The starting design is a 118-residue nanobody that finds no well-defined seat on its target, a bacterial (S)-ureidoglycine aminohydrolase cupin domain-containing protein. All structures and outcomes here are computed, and none has been confirmed by experiment.

Target sequence: MHGKNLYSSNGGQVLSGIYEVTKGRFKVIYPFHEHATVLDGEVTISDEAGNSVTYGPGDSWFCHQGEVVTWDVKDHLRKTFFVVTVDRFVTVAAQPSEPSRYQIAG

Starting nanobody: EVQLVESGGGLVQAGGSLRLSCAASGFINLYDEFGWYRQAPGKQRVVVASIMFAGGTYYPDSVKGRFTISRDNAKNTVYLQMNSLKPEDTAVYYCAKLDGAGGGKYHWGQGTQVTVSS

Modelled complex:
Amino acid sequence: MHGKNLYSSNGGQVLSGIYEVTKGRFKVIYPFHEHATVLDGEVTISDEAGNSVTYGPGDSWFCHQGEVVTWDVKDHLRKTFFVVTVDRFVTVAAQPSEPSRYQIAG
Amino acid sequence: EVQLVESGGGLVQAGGSLRLSCAASGFINLYDEFGWYRQAPGKQRVVVASIMFAGGTYYPDSVKGRFTISRDNAKNTVYLQMNSLKPEDTAVYYCAKLDGAGGGKYHWGQGTQVTVSS
């Protein structure tokens, strides 16, 4: 996986760039809201309910901060991204198996 | 496999400064975050600073203005600059990586002791 930032502001709360992924299947817990557009290749994104969509060049998706999805990249993916973190990280006691620093504002 | 190695801990008098380093191996991506956590005896491990891949940072109020997290991408290293240290900052400090594209799994270093004497 490789990325290039094209814009960053608000201490990194707003970020834009280009990201590349090689073949693989990845569980993603979104640390930010993401709008993304495929430049080349494709990805299939599935939610926890089993709904899935395959995105190819020119297609876009949006995932919310805190959303849990699975990416399935059969060959490669190159995409733009625009991400916004709308909450500060929540200070909690860290335990090795409990990622709890994200908070979604209602 | 990601490995994290902390260094820079030690004994310092109140009001002093220390700089912790965390050398990371392995691949780092857009969805990863690094943090410094600390655990005092009998207490829970808590975050004291975090940094997103793009440089966004977070600090709890207890250390804001005194601690600074930074990242050197060329060295694949994350730092914690700790100024105006207080006895209550005494703890084992851990570097951690949250693997956002690996299901939110934490990867932990072994820890480095910081002791602040009055």

Numbering runs sequentially along each chain, without an antibody scheme. Every substitution is made in the binder, and each mutant is compared with the template, meaning the best design so far.

## Mutant 1: position 104

Gly104 to Ser adds a small polar side chain to CDR3, which has no assignable contacts. Predicted recognition of the target deteriorates. The mutant also lacks a reliable placement, so the structure offers no reason.

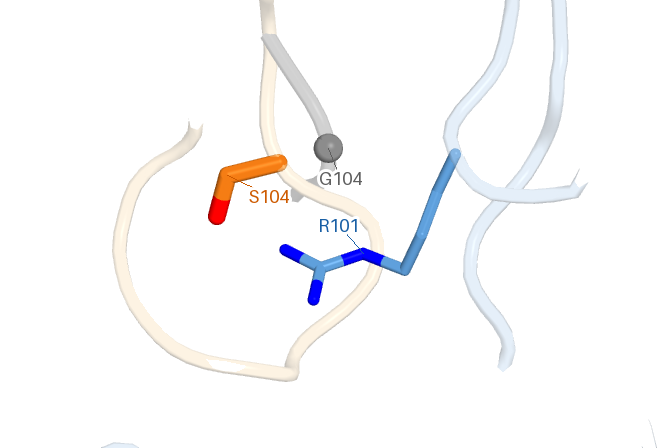
Gly104 to Ser near target Arg101, with the old binder overlaid on the new pose (old residue gray, new orange, target blue). Dashes in these pictures mark polar contacts in a single prediction; some don't hold up in repeat predictions, and the text doesn't count them.

## Mutant 2: positions 58 and 100

Tyr58 to Gln in CDR2 comes with Gly100 to Ala in CDR3, neither site having known partners. Predicted affinity is reduced. The binder is still unsettled, and the loss cannot be assigned to either substitution.

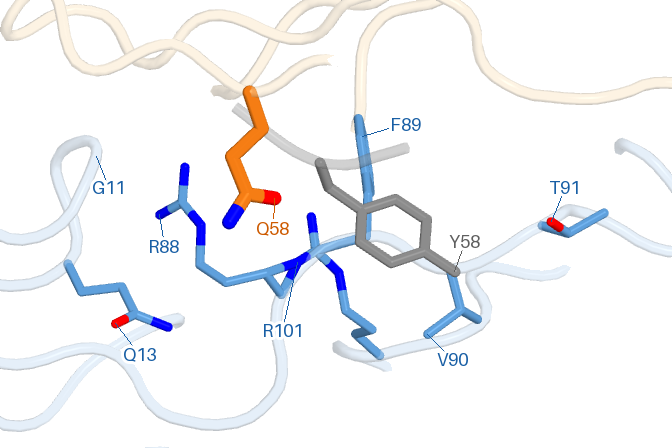
Tyr58 to Gln, with target Arg88, Phe89 and Val90.

## Mutant 3: positions 58 and 103

Still on the starting design, Tyr58 to Phe is paired with Gly103 to Ser in CDR3. The computed effect on binding is about neutral. No dependable interface emerges, and the template stays.

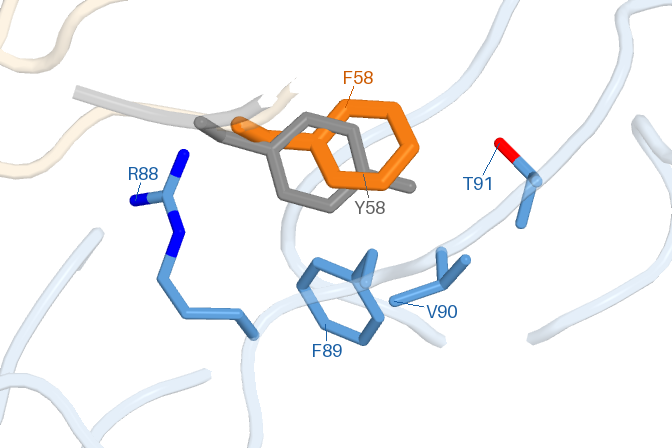
Tyr58 to Phe, with target Arg88 through Thr91.

## Mutant 4: position 58

Tyr58 to Phe alone removes the hydroxyl and keeps the ring. Predicted binding stays roughly put. With the placement still uncertain, this says little about the hydroxyl's role in a complex, and Tyr58 is retained.

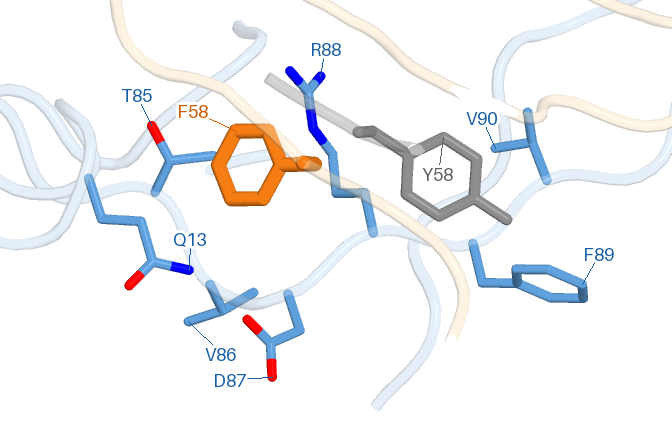
Tyr58 to Phe, with target Gln13 and Thr85 through Val90.

## Mutant 5: position 101

Ala101 to Leu enlarges a CDR3 side chain with no established partner. The mutant is predicted to be a better binder and becomes the template. The nanobody now has a defined seat, with Leu101 against target Met1, Phe26, Val28 and Trp71. Leucine probably reaches far enough into this hydrophobic patch to anchor the loop, where alanine falls short.

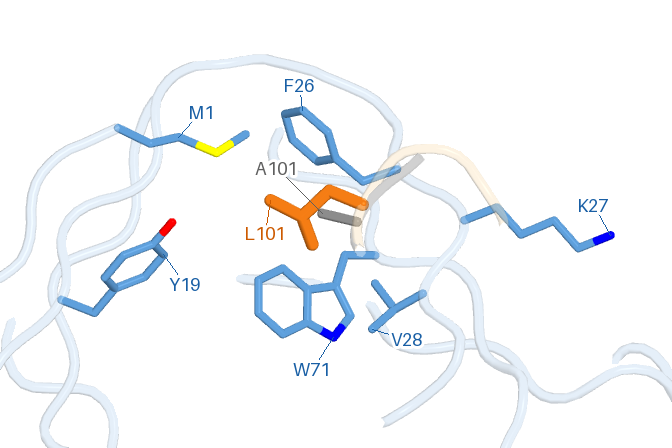
Ala101 to Leu, with target Met1, Phe26, Val28 and Trp71.

## Mutant 6: positions 103 and 106

Gly103 to Val and Tyr106 to Thr both alter CDR3. Gly103 hydrogen-bonds to target Lys27, main chain to main chain, while Tyr106 rests on target Pro99. Recognition is expected to deteriorate sharply, and the defined placement is lost. Branched valine may distort the backbone pairing, or threonine may be too small to replace the ring.

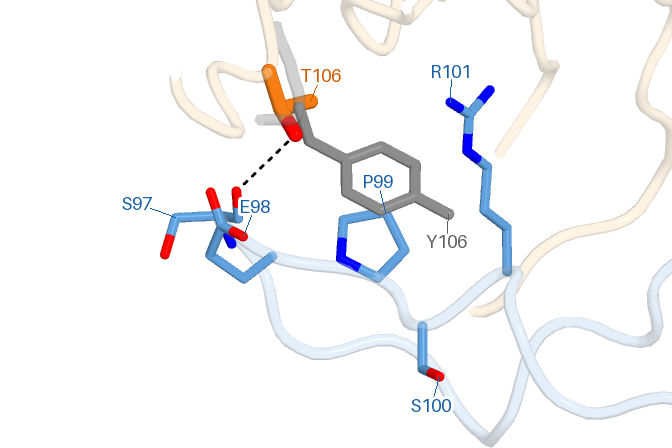
Tyr106 to Thr, with target Ser97 through Arg101.

## Mutant 7: positions 31 and 98

Tyr31 to Trp in CDR1 accompanies Leu98 to Pro in CDR3. Tyr31 sits among target Tyr19, Pro31, Phe32 and Trp71, hydrogen-bonding to Glu34 and Lys79 and, through its backbone, to Arg101. Leu98 leans on that same arginine. Predicted affinity is greatly reduced, and no reliable complex remains. Tryptophan is bulkier and lacks the hydroxyl, while proline constrains the backbone, so either could be responsible.

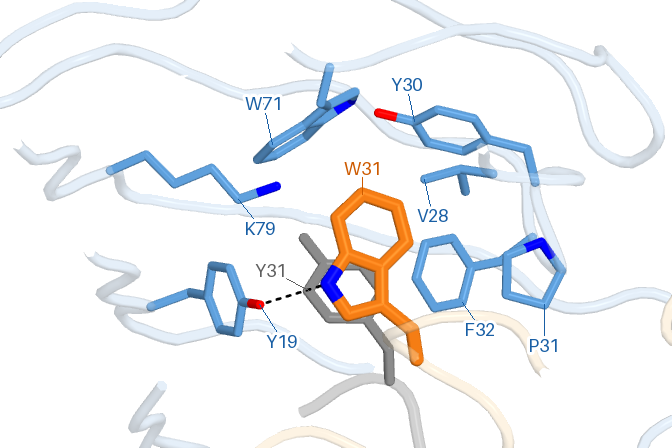
Tyr31 to Trp, with target Tyr19, Phe32, Trp71 and Lys79.

## Mutant 8: positions 100 and 106

Gly100 to Tyr is combined with Tyr106 to Phe. Gly100 only grazes target Lys27, Val28, Ile29 and Arg101, and Tyr106 lies on target Pro99. The modelled effect on binding is favorable, and both substitutions are kept.

The binder shifts. Tyr100 pairs its backbone with target Ile29 and lies against Ile29, Pro31 and Phe89, whereas Phe106 merely brushes target Ala93. Leu98 leaves target Arg101, and Leu101 leaves target Phe26. The new tyrosine plausibly outweighs these losses, though it is not tested alone.

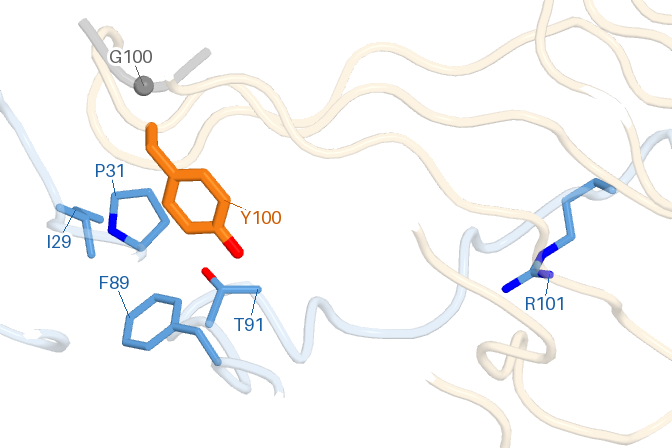
Gly100 to Tyr, with target Ile29, Pro31 and Phe89.

## Mutant 9: positions 52, 54 and 56

CDR2 receives Met52 to Leu, Ala54 to Ser and Gly56 to Ser. Met52 contacts target Pro31, Ala54 meets target Leu15 and Phe32, and Gly56 skims target Gly11 and Gln13. Predicted binding goes up, and all three enter the template.

After another shift, Leu52 touches target Pro31 and Arg88. Ser54 stays on target Leu15 and hydrogen-bonds to the Gly12 backbone. Ser56 meets target Thr85, and its backbone bonds to Arg88. Small polar residues seem suited to these target loops, but the contributions cannot be separated.

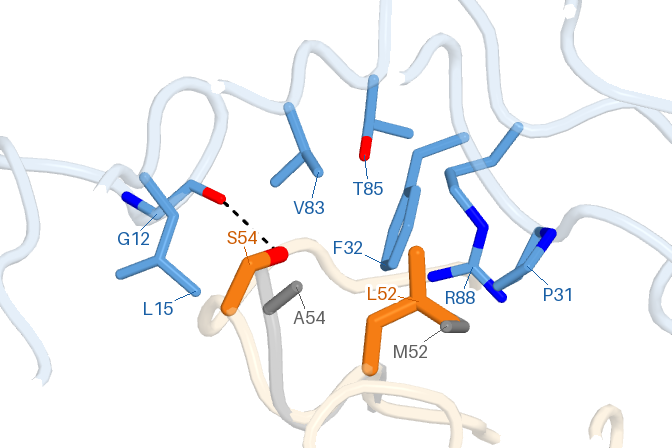
Ala54 to Ser and Met52 to Leu, with target Gly12, Leu15, Pro31 and Arg88.

## Mutant 10: positions 31 and 102

Tyr31 to Glu comes with Gly102 to Leu in CDR3. Tyr31 occupies its aromatic pocket, now including target Tyr30, while Gly102 scarcely reaches target Lys27. The mutant is predicted to be a far poorer binder, with no settled position. Burying a carboxylate beside target Glu34 is probably costly, although losing the flexible glycine may contribute.

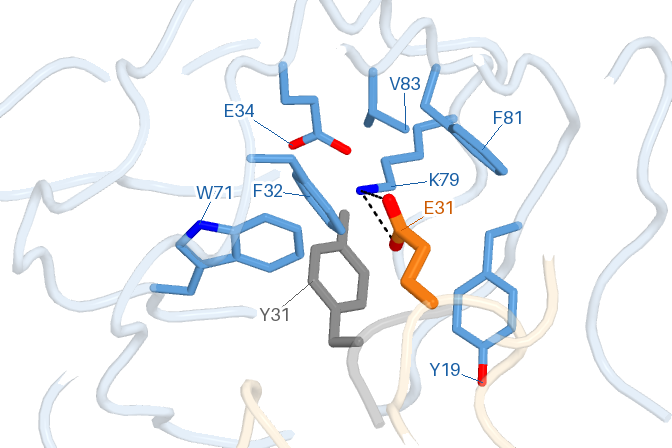
Tyr31 to Glu, with target Tyr19, Glu34, Trp71 and Lys79.

## Mutant 11: positions 31 and 54

Tyr31 to Glu is now paired with Ser54 to Thr. The tyrosine bonds to target Glu34 and Lys79, the serine to the target's Gly12 backbone. Modelled recognition deteriorates severely, and contacts become unassignable. The glutamate shared with the previous mutant is the likelier cause, though threonine's extra methyl could crowd the loop.

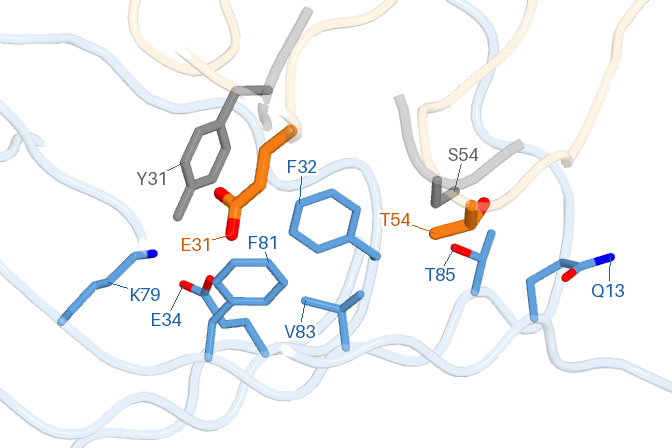
Tyr31 to Glu and Ser54 to Thr, with target Gln13, Phe32, Glu34 and Lys79.

## Mutant 12: positions 52, 54 and 101

Leu52 to His, Ser54 to Gly and Leu101 to Asp are made together. Leu52 touches target Pro31 and Arg88, and Ser54 touches target Gly12 and Leu15. Leu101 covers target Val28 and Trp71 while pairing with the Lys27 backbone. Computed affinity falls steeply, leaving no trustworthy placement. Aspartate presumably suits the hydrophobic patch badly, but the CDR2 substitutions also remove a hydroxyl and an aliphatic side chain.

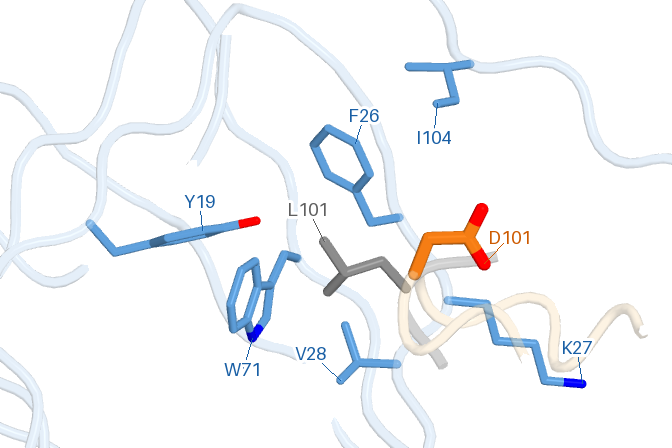
Leu101 to Asp, overlaid on the template's pose, with target Lys27, Val28 and Trp71.

## Mutant 13: positions 31 and 101

Tyr31 to Leu and Leu101 to Tyr swap the residues facing the target's Glu34 pocket and its Val28 patch. The predicted effect is strongly detrimental, and the interface loses definition. Leucine cannot make tyrosine's side-chain hydrogen bonds, and tyrosine may be too large at 101, so either site could account for it.

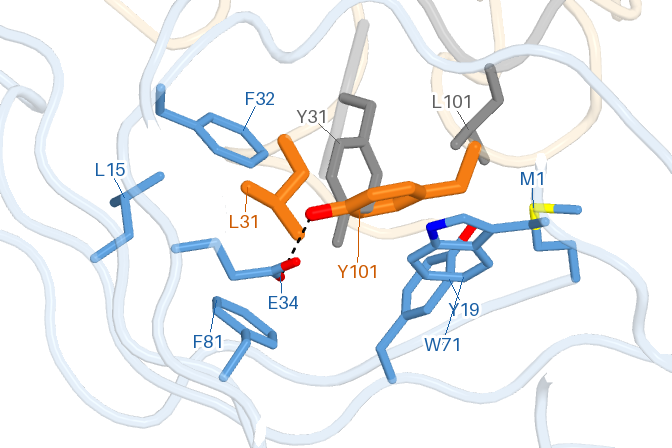
Leu101 to Tyr and Tyr31 to Leu, with target Tyr19, Phe32, Glu34 and Trp71.

## Mutant 14: position 101

Leu101 to Pro alone replaces the residue lying along target Lys27, Val28 and Trp71. Predicted binding goes far down, with no clear docking. Proline lacks both an amide hydrogen and leucine's reach, so it probably compromises backbone pairing as well as packing.

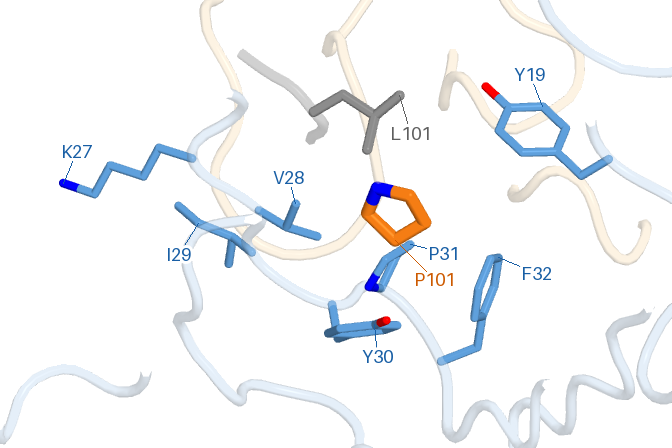
Leu101 to Pro, overlaid on the template's pose, with target Lys27 through Phe32.

## Mutant 15: positions 28 and 30

CDR1 takes Ile28 to Thr and Leu30 to Ile. Ile28 has no consistent partner, while Leu30 contacts target Tyr19, Phe32 and Phe81. The mutant is predicted to bind better and becomes the template.

Thr28 remains unengaged, and Ile30 trades target Phe32 for Leu15. Binder Phe27 leaves target His2, but the framework gains contacts: Tyr37 bonds to the target's Thr91 backbone, Arg45 pairs backbones with target Ala94, and Val46 meets target Ala93. A subtle reseating may explain these distant gains, though neither substitution can be singled out.

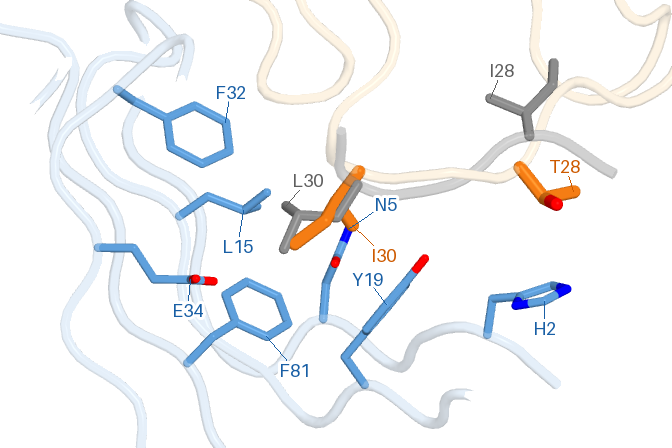
Leu30 to Ile and Ile28 to Thr, with target Leu15, Tyr19, Phe32 and Phe81.

## Mutant 16: positions 55 and 106

Gly55 to Tyr in CDR2 accompanies Phe106 to Gln. Gly55 grazes target Gly11 and Gly12, while Phe106 by now nestles against target Thr91, Ala94 and Ser100. Recognition is predicted to deteriorate greatly.

Tyr55 only skims target Ser8, Gly11 and Gly12, and Gln106 hardly reaches target Val92. Leu52 regains target Pro31, but Tyr37 and Arg45 lose their hydrogen bonds, and Arg45 leaves target Pro96. The phenyl ring may help hold this target segment against the framework, although Tyr55 could share the blame.

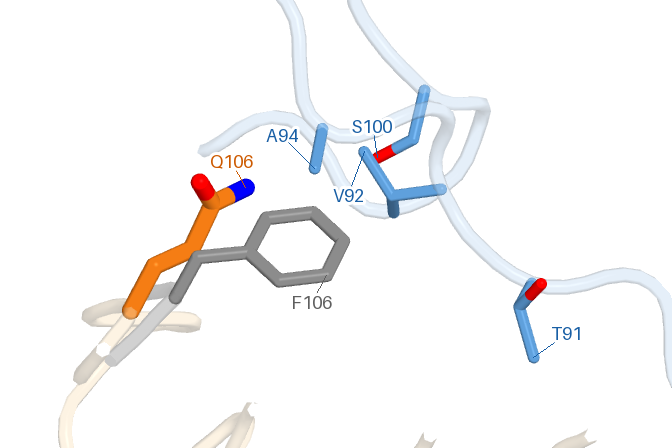
Phe106 to Gln, with target Thr91, Val92, Ala94 and Ser100.

## What the target favors

The best design is mutant 15, which has a confidently modelled interface and is predicted to bind far better than the start. It carries Thr28, Ile30, Leu52, Ser54, Ser56, Tyr100, Leu101 and Phe106.

Final sequence: EVQLVESGGGLVQAGGSLRLSCAASGFTNIYDEFGWYRQAPGKQRVVVASILFSGSTYYPDSVKGRFTISRDNAKNTVYLQMNSLKPEDTAVYYCAKLDYLGGGKFHWGQGTQVTVSS

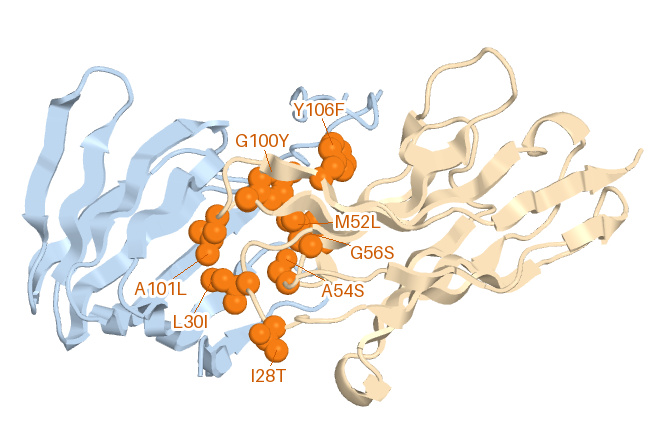
The final complex, target pale blue and binder pale orange, with side chains that differ from the start as orange spheres.

The predictions favor a CDR3 whose backbone pairs with the target strand at Lys27 and Ile29. Leu101, the only gain isolated by a single substitution, supplies aliphatic bulk against target Val28 and Trp71. Aromatic rings suit binder positions 100 and 106. In CDR1, Tyr31 combines aromatic packing with hydrogen bonds to target Glu34 and Lys79, while Ile30 covers target Leu15, Tyr19 and Phe81.

CDR2 does well with leucine at 52 and serines at 54 and 56. It gathers around target Arg88, which also forms a salt bridge with binder Glu33. Framework residues Tyr37, Arg45 through Val47, and Trp108 hold the target's loop from Thr91 to Pro96.

The predictions argue against proline at binder position 101. Less certainly, since these substitutions come in combinations, they also disfavor aspartate or tyrosine there, replacing Tyr31, stiffening CDR3 at 98 or 103, and trading the ring at 106 for a polar side chain.